Interviewer: How does a small protein grip a surface where acidic side chains lie beside exposed hydrocarbon? That is the problem this DUF177 domain-containing protein poses for a 77-residue minibinder.

The target is: MPRPSEVYLFNSHELPRRAGEMKEYSIDITVPEPVGIDVIAVLAGEDVHLELRLESVTEGVLVSADLSAIADGECMRCLEPIELDIDRRIQELYRYEPQKAHTKAERKRARQEADDLDDDDDLMMEGDIINLEIPIRDAIVLDLPINPLCAPDCPGLCAGCGVRWSALAPDHIHEVIDPRWAGLGAVHGLDQDDEPNGNLSQM

The starting binder is: QISRETFKKFYRFLKYPLRFFKYMPPKARKILWFILLRVARRLFKAASHLSDKDFYDRFIKVYKIFKKAIKLVLLKV

Predicted structure:
Amino acid sequence: MPRPSEVYLFNSHELPRRAGEMKEYSIDITVPEPVGIDVIAVLAGEDVHLELRLESVTEGVLVSADLSAIADGECMRCLEPIELDIDRRIQELYRYEPQKAHTKAERKRARQEADDLDDDDDLMMEGDIINLEIPIRDAIVLDLPINPLCAPDCPGLCAGCGVRWSALAPDHIHEVIDPRWAGLGAVHGLDQDDEPNGNLSQM
Amino acid sequence: QISRETFKKFYRFLKYPLRFFKYMPPKARKILWFILLRVARRLFKAASHLSDKDFYDRFIKVYKIFKKAIKLVLLKV
Repeated sequence: MPRPSEVYLFNSHELPRRAGEMKEYSIDITVPEPVGIDVIAVLAGEDVHLELRLESVTEGVLVSADLSAIADGECMRCLEPIELDIDRRIQELYRYEPQKAHTKAERKRARQEADDLDDDDDLMMEGDIINLEIPIRDAIVLDLPINPLCAPDCPGLCAGCGVRWSALAPDHIHEVIDPRWAGLGAVHGLDQDDEPNGNLSQM
Repeated sequence: QISRETFKKFYRFLKYPLRFFKYMPPKARKILWFILLRVARRLFKAASHLSDKDFYDRFIKVYKIFKKAIKLVLLKV
């Protein structure tokens, strides 16, 4: 049985391999499994829309795409359902499969220049097939917030009753208040967006 | 007006914060950091075939995500 990732395969057979050749496509990919992170993702069964531009270059195919999708998740503070529009540009070089005529010297010379760069994540064509899964997943995941919020200053839930502050009257007070909390009127201010200076100063 | 050589130098700079990867909070944030590096390296490999505008636009998005990740590392002391 073919794996769910087969929806990401694009056949580029219409694109000649001569440098400078170009083709454009408009496609939808229905993702078979969620793409994202635990708290927010493009859900299984949703479409990812791509406006593709494939351009042949000397070493392979330059894939440019405008990606559109909708991610669904929950606010990390008040648990309200949220949607996020994803609009991201993908630009990736897919290399043609190498011929096995390279010498050791040629490989070593190329790696000296790329000392700070790793070849492990090179994208390769398989014949005429371009597997778009990695660039799509990377584009979606990198566009997602790590801590999704319905608003930048979401007040969250009342600790006493678990109801969203946005649904409560401004003068809401829990009728059964722990005495230790009654004197902490400043607790609401502790949720401000403050970024303490870390001890990581090597940047 | 970022040249490809300037991007190579900037990518090397990005790698220094990743040496603090062991201080990053939960596993999911480590995965996001890995993806960030992978995308940045692939952007470099595509760079000679991109217009300067396309390269710059993609570079800025990667840089913004990198800055957010650093702020999260600093929050998790």

Designer: Covering hydrocarbon is generally favorable, but stripping water from a charge is costly unless it finds a partner. All structures and binding outcomes here are computed, with nothing measured experimentally.

Interviewer: Call the best design so far the parent. Could you tell me whether Y11R/R41S/H49M improves its affinity?

Designer: No, predicted affinity drops sharply. In the parent, Arg41 forms a salt bridge with target Asp121, His49 hydrogen-bonds to target Glu59, and Tyr11 only grazes the surface. Serine and methionine probably sacrifice those polar links, but the mutant has no reliable pose to inspect.

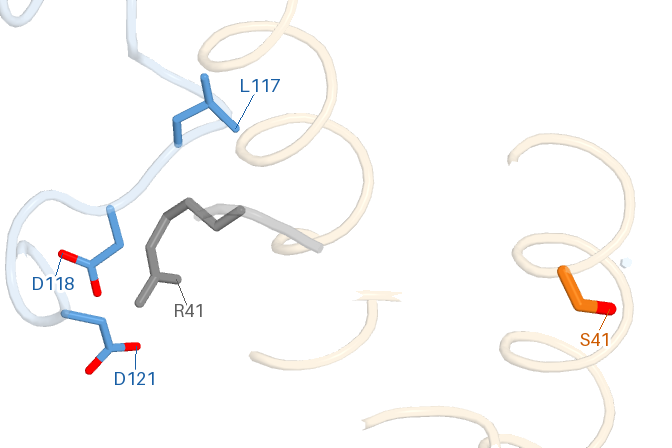
R41S overlaid on the parent's pose near Leu117, Asp118 and Asp121, with the old side chain gray, the new one orange and target residues blue. Here and below, any dashes link polar atoms that lie close in one sampled model; the discussion ignores those that don't recur across predictions.

Interviewer: Would K8R/I35R/R58K likely compromise the hold?

Designer: Yes, severely, in the prediction. The parent's Ile35 rests on target Asp138, Val141 and Leu142, while Arg58 bonds to target Glu92 and the Gln91 backbone. Binder Lys8 has no steady partner. The mutant cannot be placed confidently, so the culprit is unclear.

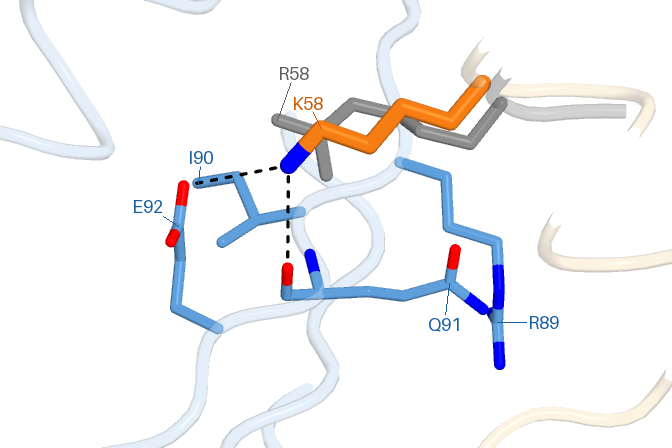
R58K beside target Arg89, Gln91 and Glu92.

Interviewer: Tell me if R38G/R58K/K61N compromises binding.

Designer: Yes, predicted binding is badly compromised, with no dependable pose. Glycine cannot keep Arg38's salt bridge to target Asp138 and may loosen the binder's second helix. Any relief from removing Lys61's charge near target Arg88 is apparently outweighed.

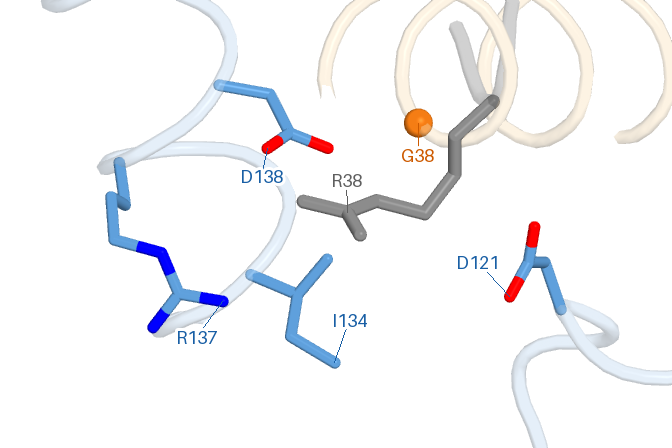
R38G overlaid on the parent's pose near target Asp121 and Asp138.

Interviewer: Does K8R/I35R/R41K strengthen the hold?

Designer: Yes, modelled binding strengthens, and this becomes the parent. Arg35 keeps isoleucine's packing and adds a salt bridge to target Asp138, its hydrocarbon stem and charged tip plausibly suiting that mixed patch. Lys41 pairs with target Asp118 and Asp121, and Arg8 brushes target Leu117. The pose shifts, breaking binder Asp54's bridge to target Arg89. Since K8R/I35R fares badly with R58K, the accompanying substitution matters.

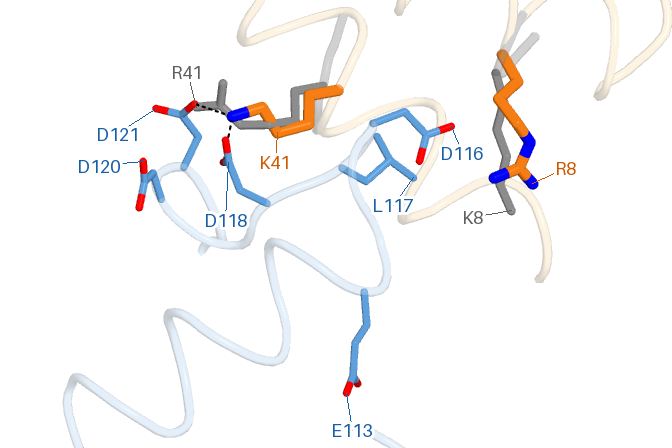
R41K and K8R near target Leu117, Asp118 and Asp121.

Interviewer: If V39A/I65F/L72A were the only difference from this parent, would binding remain the same?

Designer: No, it is expected to decrease greatly. The parent's Val39 and Ile65 both lean on target Leu142, and Leu72 meets target Leu200. Two alanines may leave gaps that phenylalanine cannot fill, though no trustworthy pose emerges to show it.

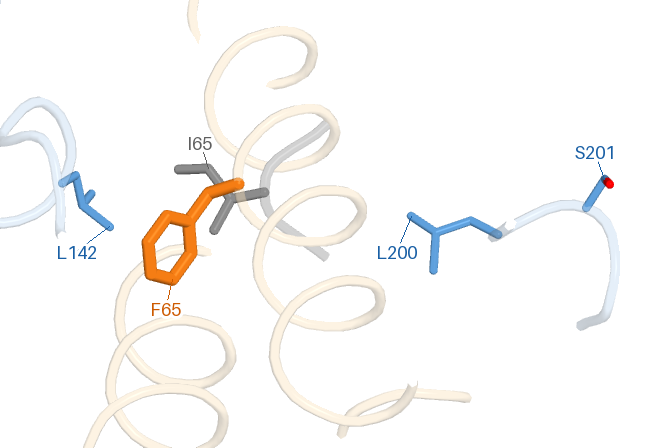
I65F beside target Leu142 and Leu200.

Interviewer: Can you say whether A28L/H49Y/I65F improves affinity?

Designer: No, computed affinity drops. Tyr49 keeps histidine's partners, Phe65 reaches target Ile146 as well as Leu142, and Leu28 skims that same isoleucine. The pose shifts and binder Tyr11 loses its packing against target Asp116, but the contacts don't clearly explain the decline.

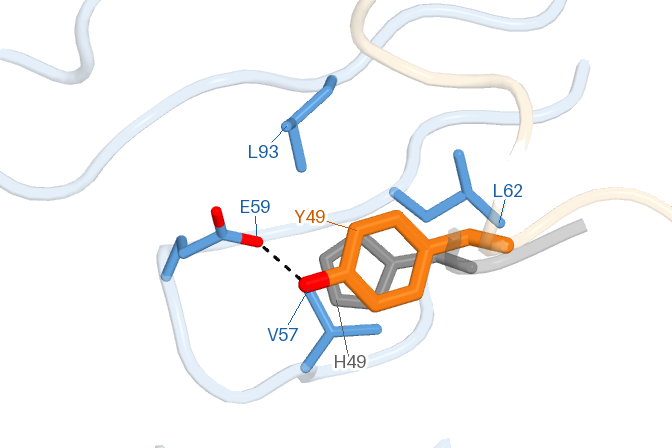
H49Y among target Val57, Glu59, Leu62 and Leu93.

Interviewer: Would Y11K/K61E/L72I be likely to loosen the hold?

Designer: Unlikely; the predicted hold is about the same, and the parent stays. Glu61 turns a like-charge encounter with target Arg88 into a salt bridge, while binder positions 11 and 72 lose their packing. Gain and loss may cancel.

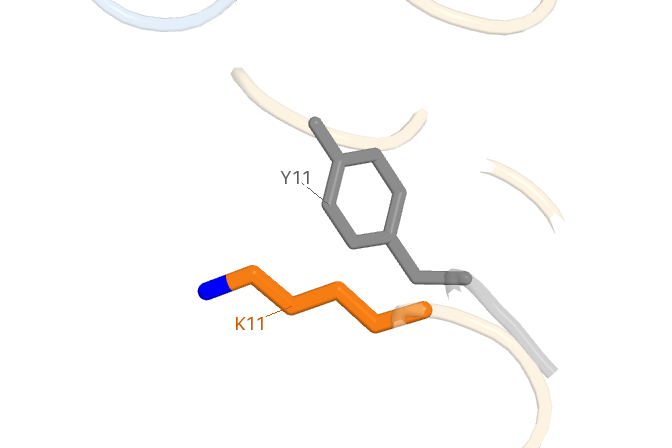
Y11K with the parent overlaid on the mutant's pose and no target residue near enough to draw.

Interviewer: Does R8E/K41Y/R42H compromise binding?

Designer: Yes, heavily, by prediction, leaving no convincing pose. The parent's Lys41 pairs with target Asp118 and Asp121, and its Arg42 with Glu92 and Asp138. Trading both for largely neutral rings while adding a glutamate probably undermines attraction to this acidic surface.

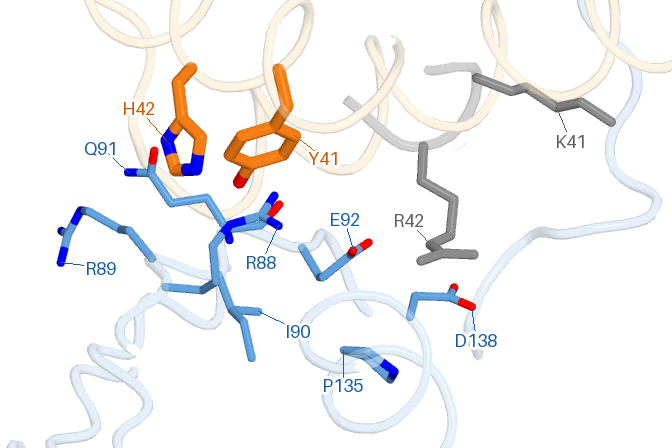
R42H and K41Y overlaid on the parent's pose, with target Glu92 and Asp138.

Interviewer: Does K61N/I65F/A69L strengthen the grip?

Designer: Yes, predicted binding strengthens, and all three carry forward. Asn61 lies against target Arg88 without lysine's repulsion. Phe65 spans target Leu142 and Ile146, and Leu69 just reaches the latter. The pose shifts, costing binder Arg38 its bridge to target Asp138. K61N and I65F also occur in losing mutants, so neither earns sole credit.

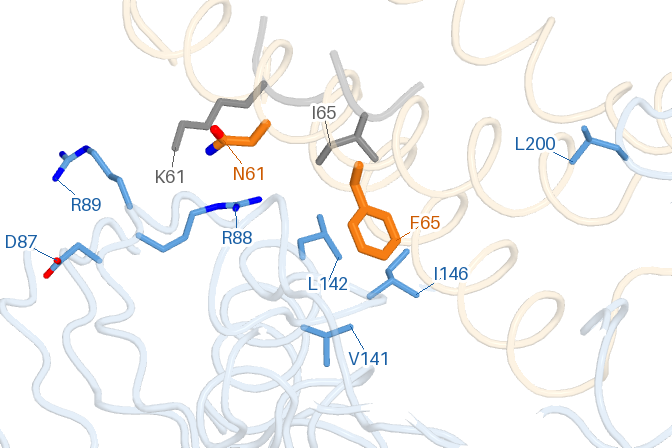
I65F and K61N near target Arg88, Leu142 and Ile146.

Interviewer: With M24E/R29I/F65L as the only difference, would binding stay the same?

Designer: No, it is predicted to increase, making this the parent. Leu65 keeps target Leu142 but gives up Ile146, which binder Ile29 now grazes. Glu24, like the methionine, has no steady partner. Binder Leu36 gains packing on target Leu142, and binder Arg42 on target Asp121. The helices may sit more comfortably, but other contacts disappear, so the cause is uncertain.

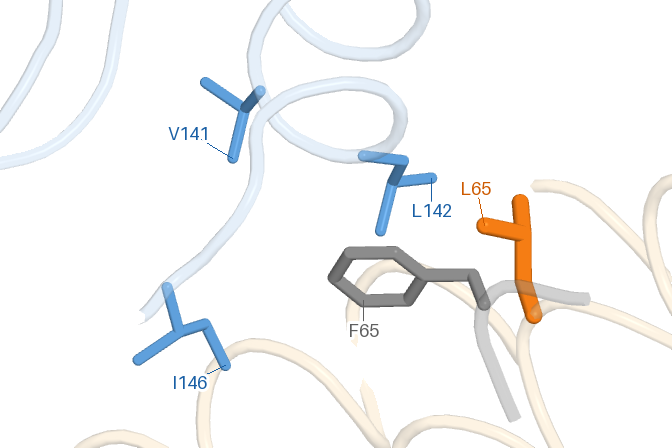
F65L beside target Val141, Leu142 and Ile146.

Interviewer: Could you tell me whether I29Y/V39A/H49Y improves affinity?

Designer: No, modelled affinity falls steeply, and the binder's placement is uncertain. Alanine trims Val39, which fits against target Asp138 and Leu142, while two tyrosines add bulk. Lost packing and crowding are both possible.

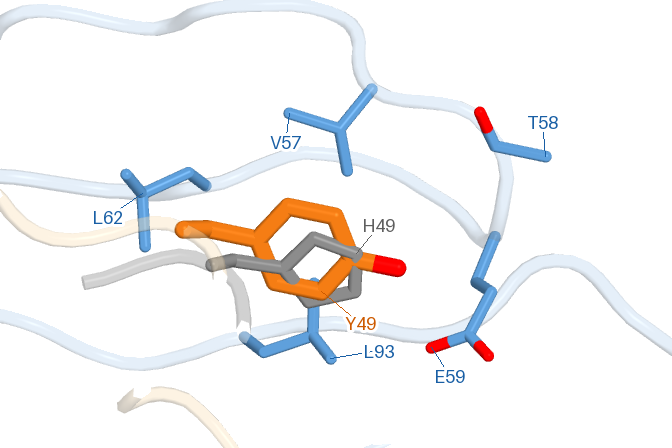
H49Y near target Val57, Glu59 and Leu93.

Interviewer: Would R8K/K41R/K45R likely compromise the hold?

Designer: Yes, the predicted hold weakens, although charge is conserved. Arg41 touches target Asp121 but lacks lysine's salt bridges. Arg45 keeps the bridge to target Asp122, loses hydrogen bonds to the target backbone at Leu117 and Asp118, and approaches the target's positive Arg95. Binder position 8 stays unengaged. Lysine's compact tip may fit this loop better.

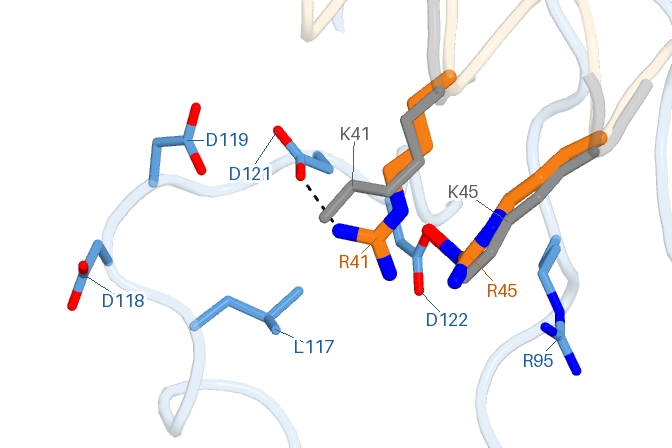
K45R and K41R near target Arg95, Asp118, Asp121 and Asp122.

Interviewer: Tell me if R35Y/R38Y/K41R compromises binding.

Designer: Yes, computed binding suffers greatly, and no clear pose remains. Tyrosine cannot reproduce Arg35's salt bridge to target Asp138, and the parent's Arg38 and Lys41 both lie against target Asp121. Losing positive charge among these acids is a likely cost.

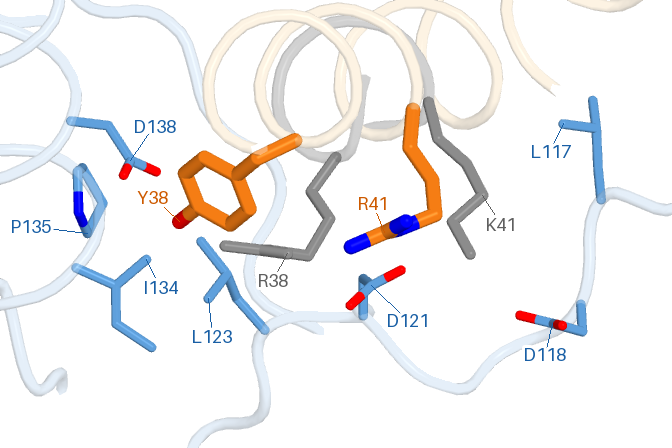
K41R and R38Y overlaid on the parent's pose near target Asp118, Asp121 and Asp138.

Interviewer: Does F44L/K45E/L50F strengthen the hold?

Designer: No, predicted binding gets much weaker, without a credible pose. Glu45 puts an acid where lysine pairs with target Asp122, suggesting repulsion. The other substitutions may disturb Phe44's packing on target Leu117 and Leu50's on target Leu62 and Gln91.

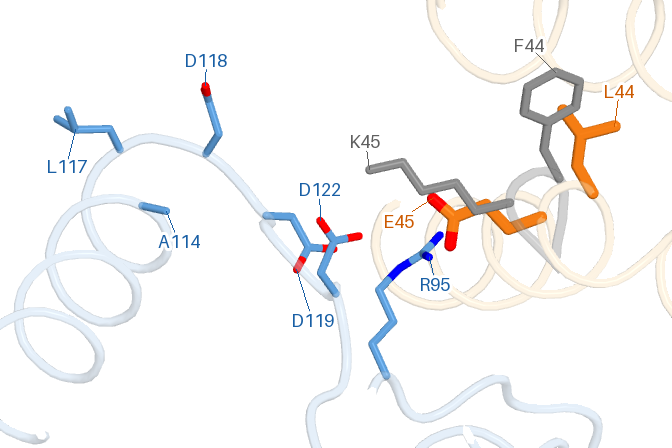
K45E and F44L near target Leu117 and Asp122.

Interviewer: If only Y16N/K41R/L69F changed, would binding remain the same?

Designer: No, a large decrease is predicted. Arg41 bridges to target Asp121 but not Asp118, and binder Lys45 loses its bond to the Asp118 backbone, although binder Arg38 regains target Asp138. Positions 16 and 69 have no steady target contact before or after, so the contacts hardly explain a drop this big.

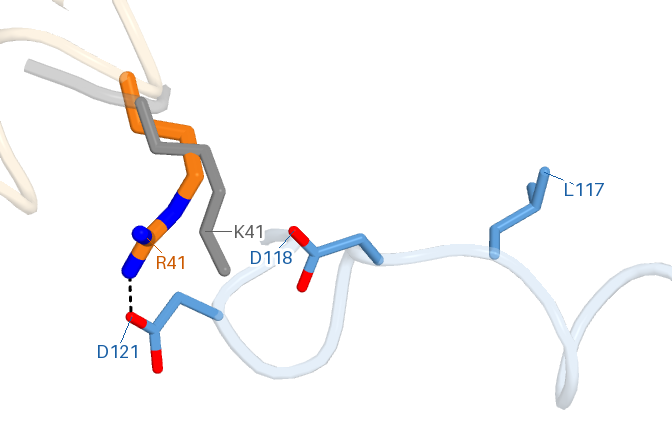
K41R beside target Leu117, Asp118 and Asp121.

Interviewer: Can you say whether V39A/H49Y/L65F improves affinity?

Designer: No, predicted affinity drops. Tyr49 adds target Leu62 and Phe65 adds target Ile146, but Ala39 loses target Leu142 and scarcely reaches Asp138. Binder Arg35 also comes away from target Val141 and Leu142. Extra contacts elsewhere seem not to repay looser packing on that target helix.

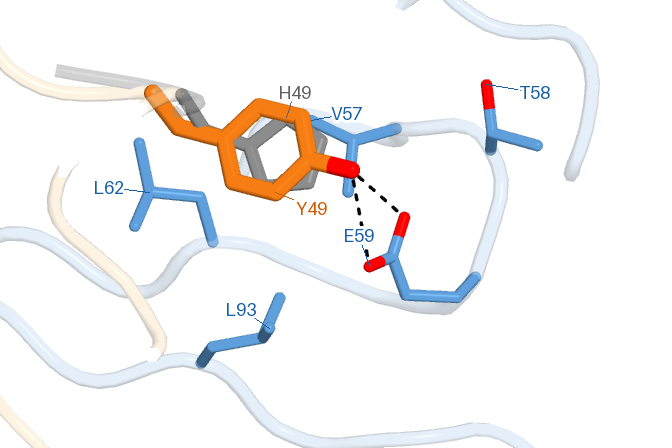
H49Y with target Val57, Glu59, Leu62 and Leu93.

Interviewer: Would Y11P/R12V/R38Y likely weaken the hold?

Designer: Yes, the modelled hold is far weaker. Pro11 loses tyrosine's contact with target Leu117 and may distort the first helix, while position 12 remains unengaged. Tyr38 only brushes target Asp121, and in the shifted pose binder Lys41 and Arg42 stop packing against that aspartate too.

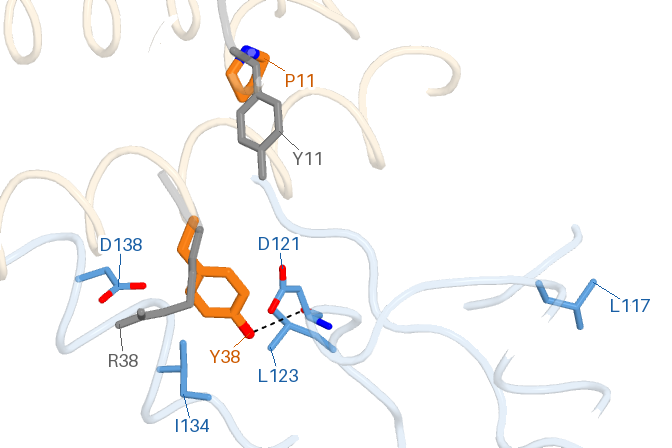
R38Y and Y11P with target Leu117, Asp121 and Asp138.

Interviewer: Tell me whether R38H/F44D/L69I compromises binding.

Designer: Yes, predicted binding is severely compromised, with no settled pose. Histidine lacks Arg38's reach toward target Asp121, and aspartate replaces the ring covering target Leu117 with a charge the acidic loop probably repels. The parent's Leu69 has no steady contact to lose.

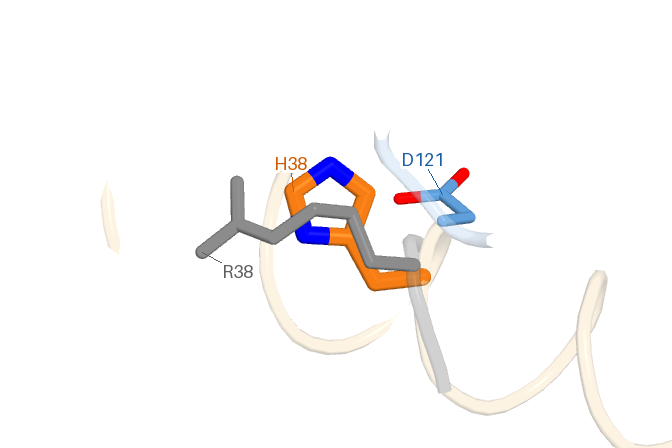
R38H beside target Asp121.

Interviewer: Which design comes out best overall?

Designer: The parent established by M24E/R29I/F65L, which differs from the start by K8R/M24E/R29I/I35R/R41K/K61N/I65L/A69L. Its predicted binding is far better than the start's, and its interface is modelled with confidence.

Its sequence is: QISRETFRKFYRFLKYPLRFFKYEPPKAIKILWFRLLRVAKRLFKAASHLSDKDFYDRFINVYKLFKKLIKLVLLKV

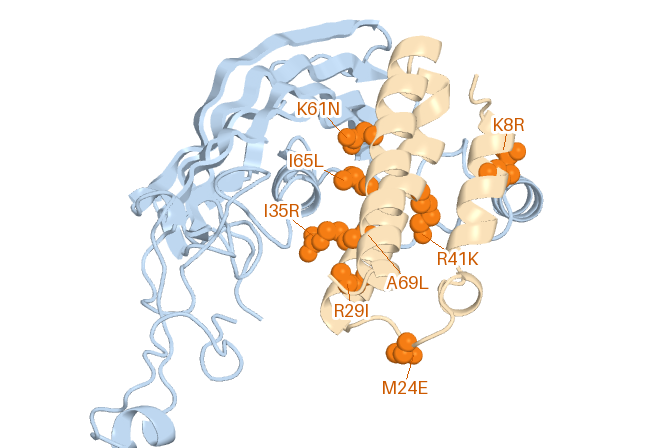
The final complex, with the target pale blue, the binder pale orange and side chains that differ from the start as orange spheres.

Interviewer: So what does this target want from a binder?

Designer: The predictions favor a second helix bearing long, positive side chains. Binder Arg35 and Arg42 pair with target Asp138, and Arg42 also reaches target Glu92. Binder Arg38, Lys41 and Lys45 engage the target's acidic loop at Asp118, Asp121 and Asp122. Near the target's positive Arg88, the favored design instead carries neutral Asn61.

Beside those charges, they favor aliphatic packing: binder Leu36, Val39 and Leu65 on target Leu142, and binder Leu32 and Leu72 on target Ile146. The binder's aromatic Tyr11 and Phe44 cover target Leu117, while its His49 bonds to target Glu59 and, with Leu50, rests on the target's strands.

They disfavor mutants that strip positive charge from binder positions 38, 41 or 42, put acids at 44 or 45, shrink Val39, replace His49 or return Lys41 to arginine. Because the substitutions all come in groups, these are patterns across mutants, and each residue's own share remains an inference.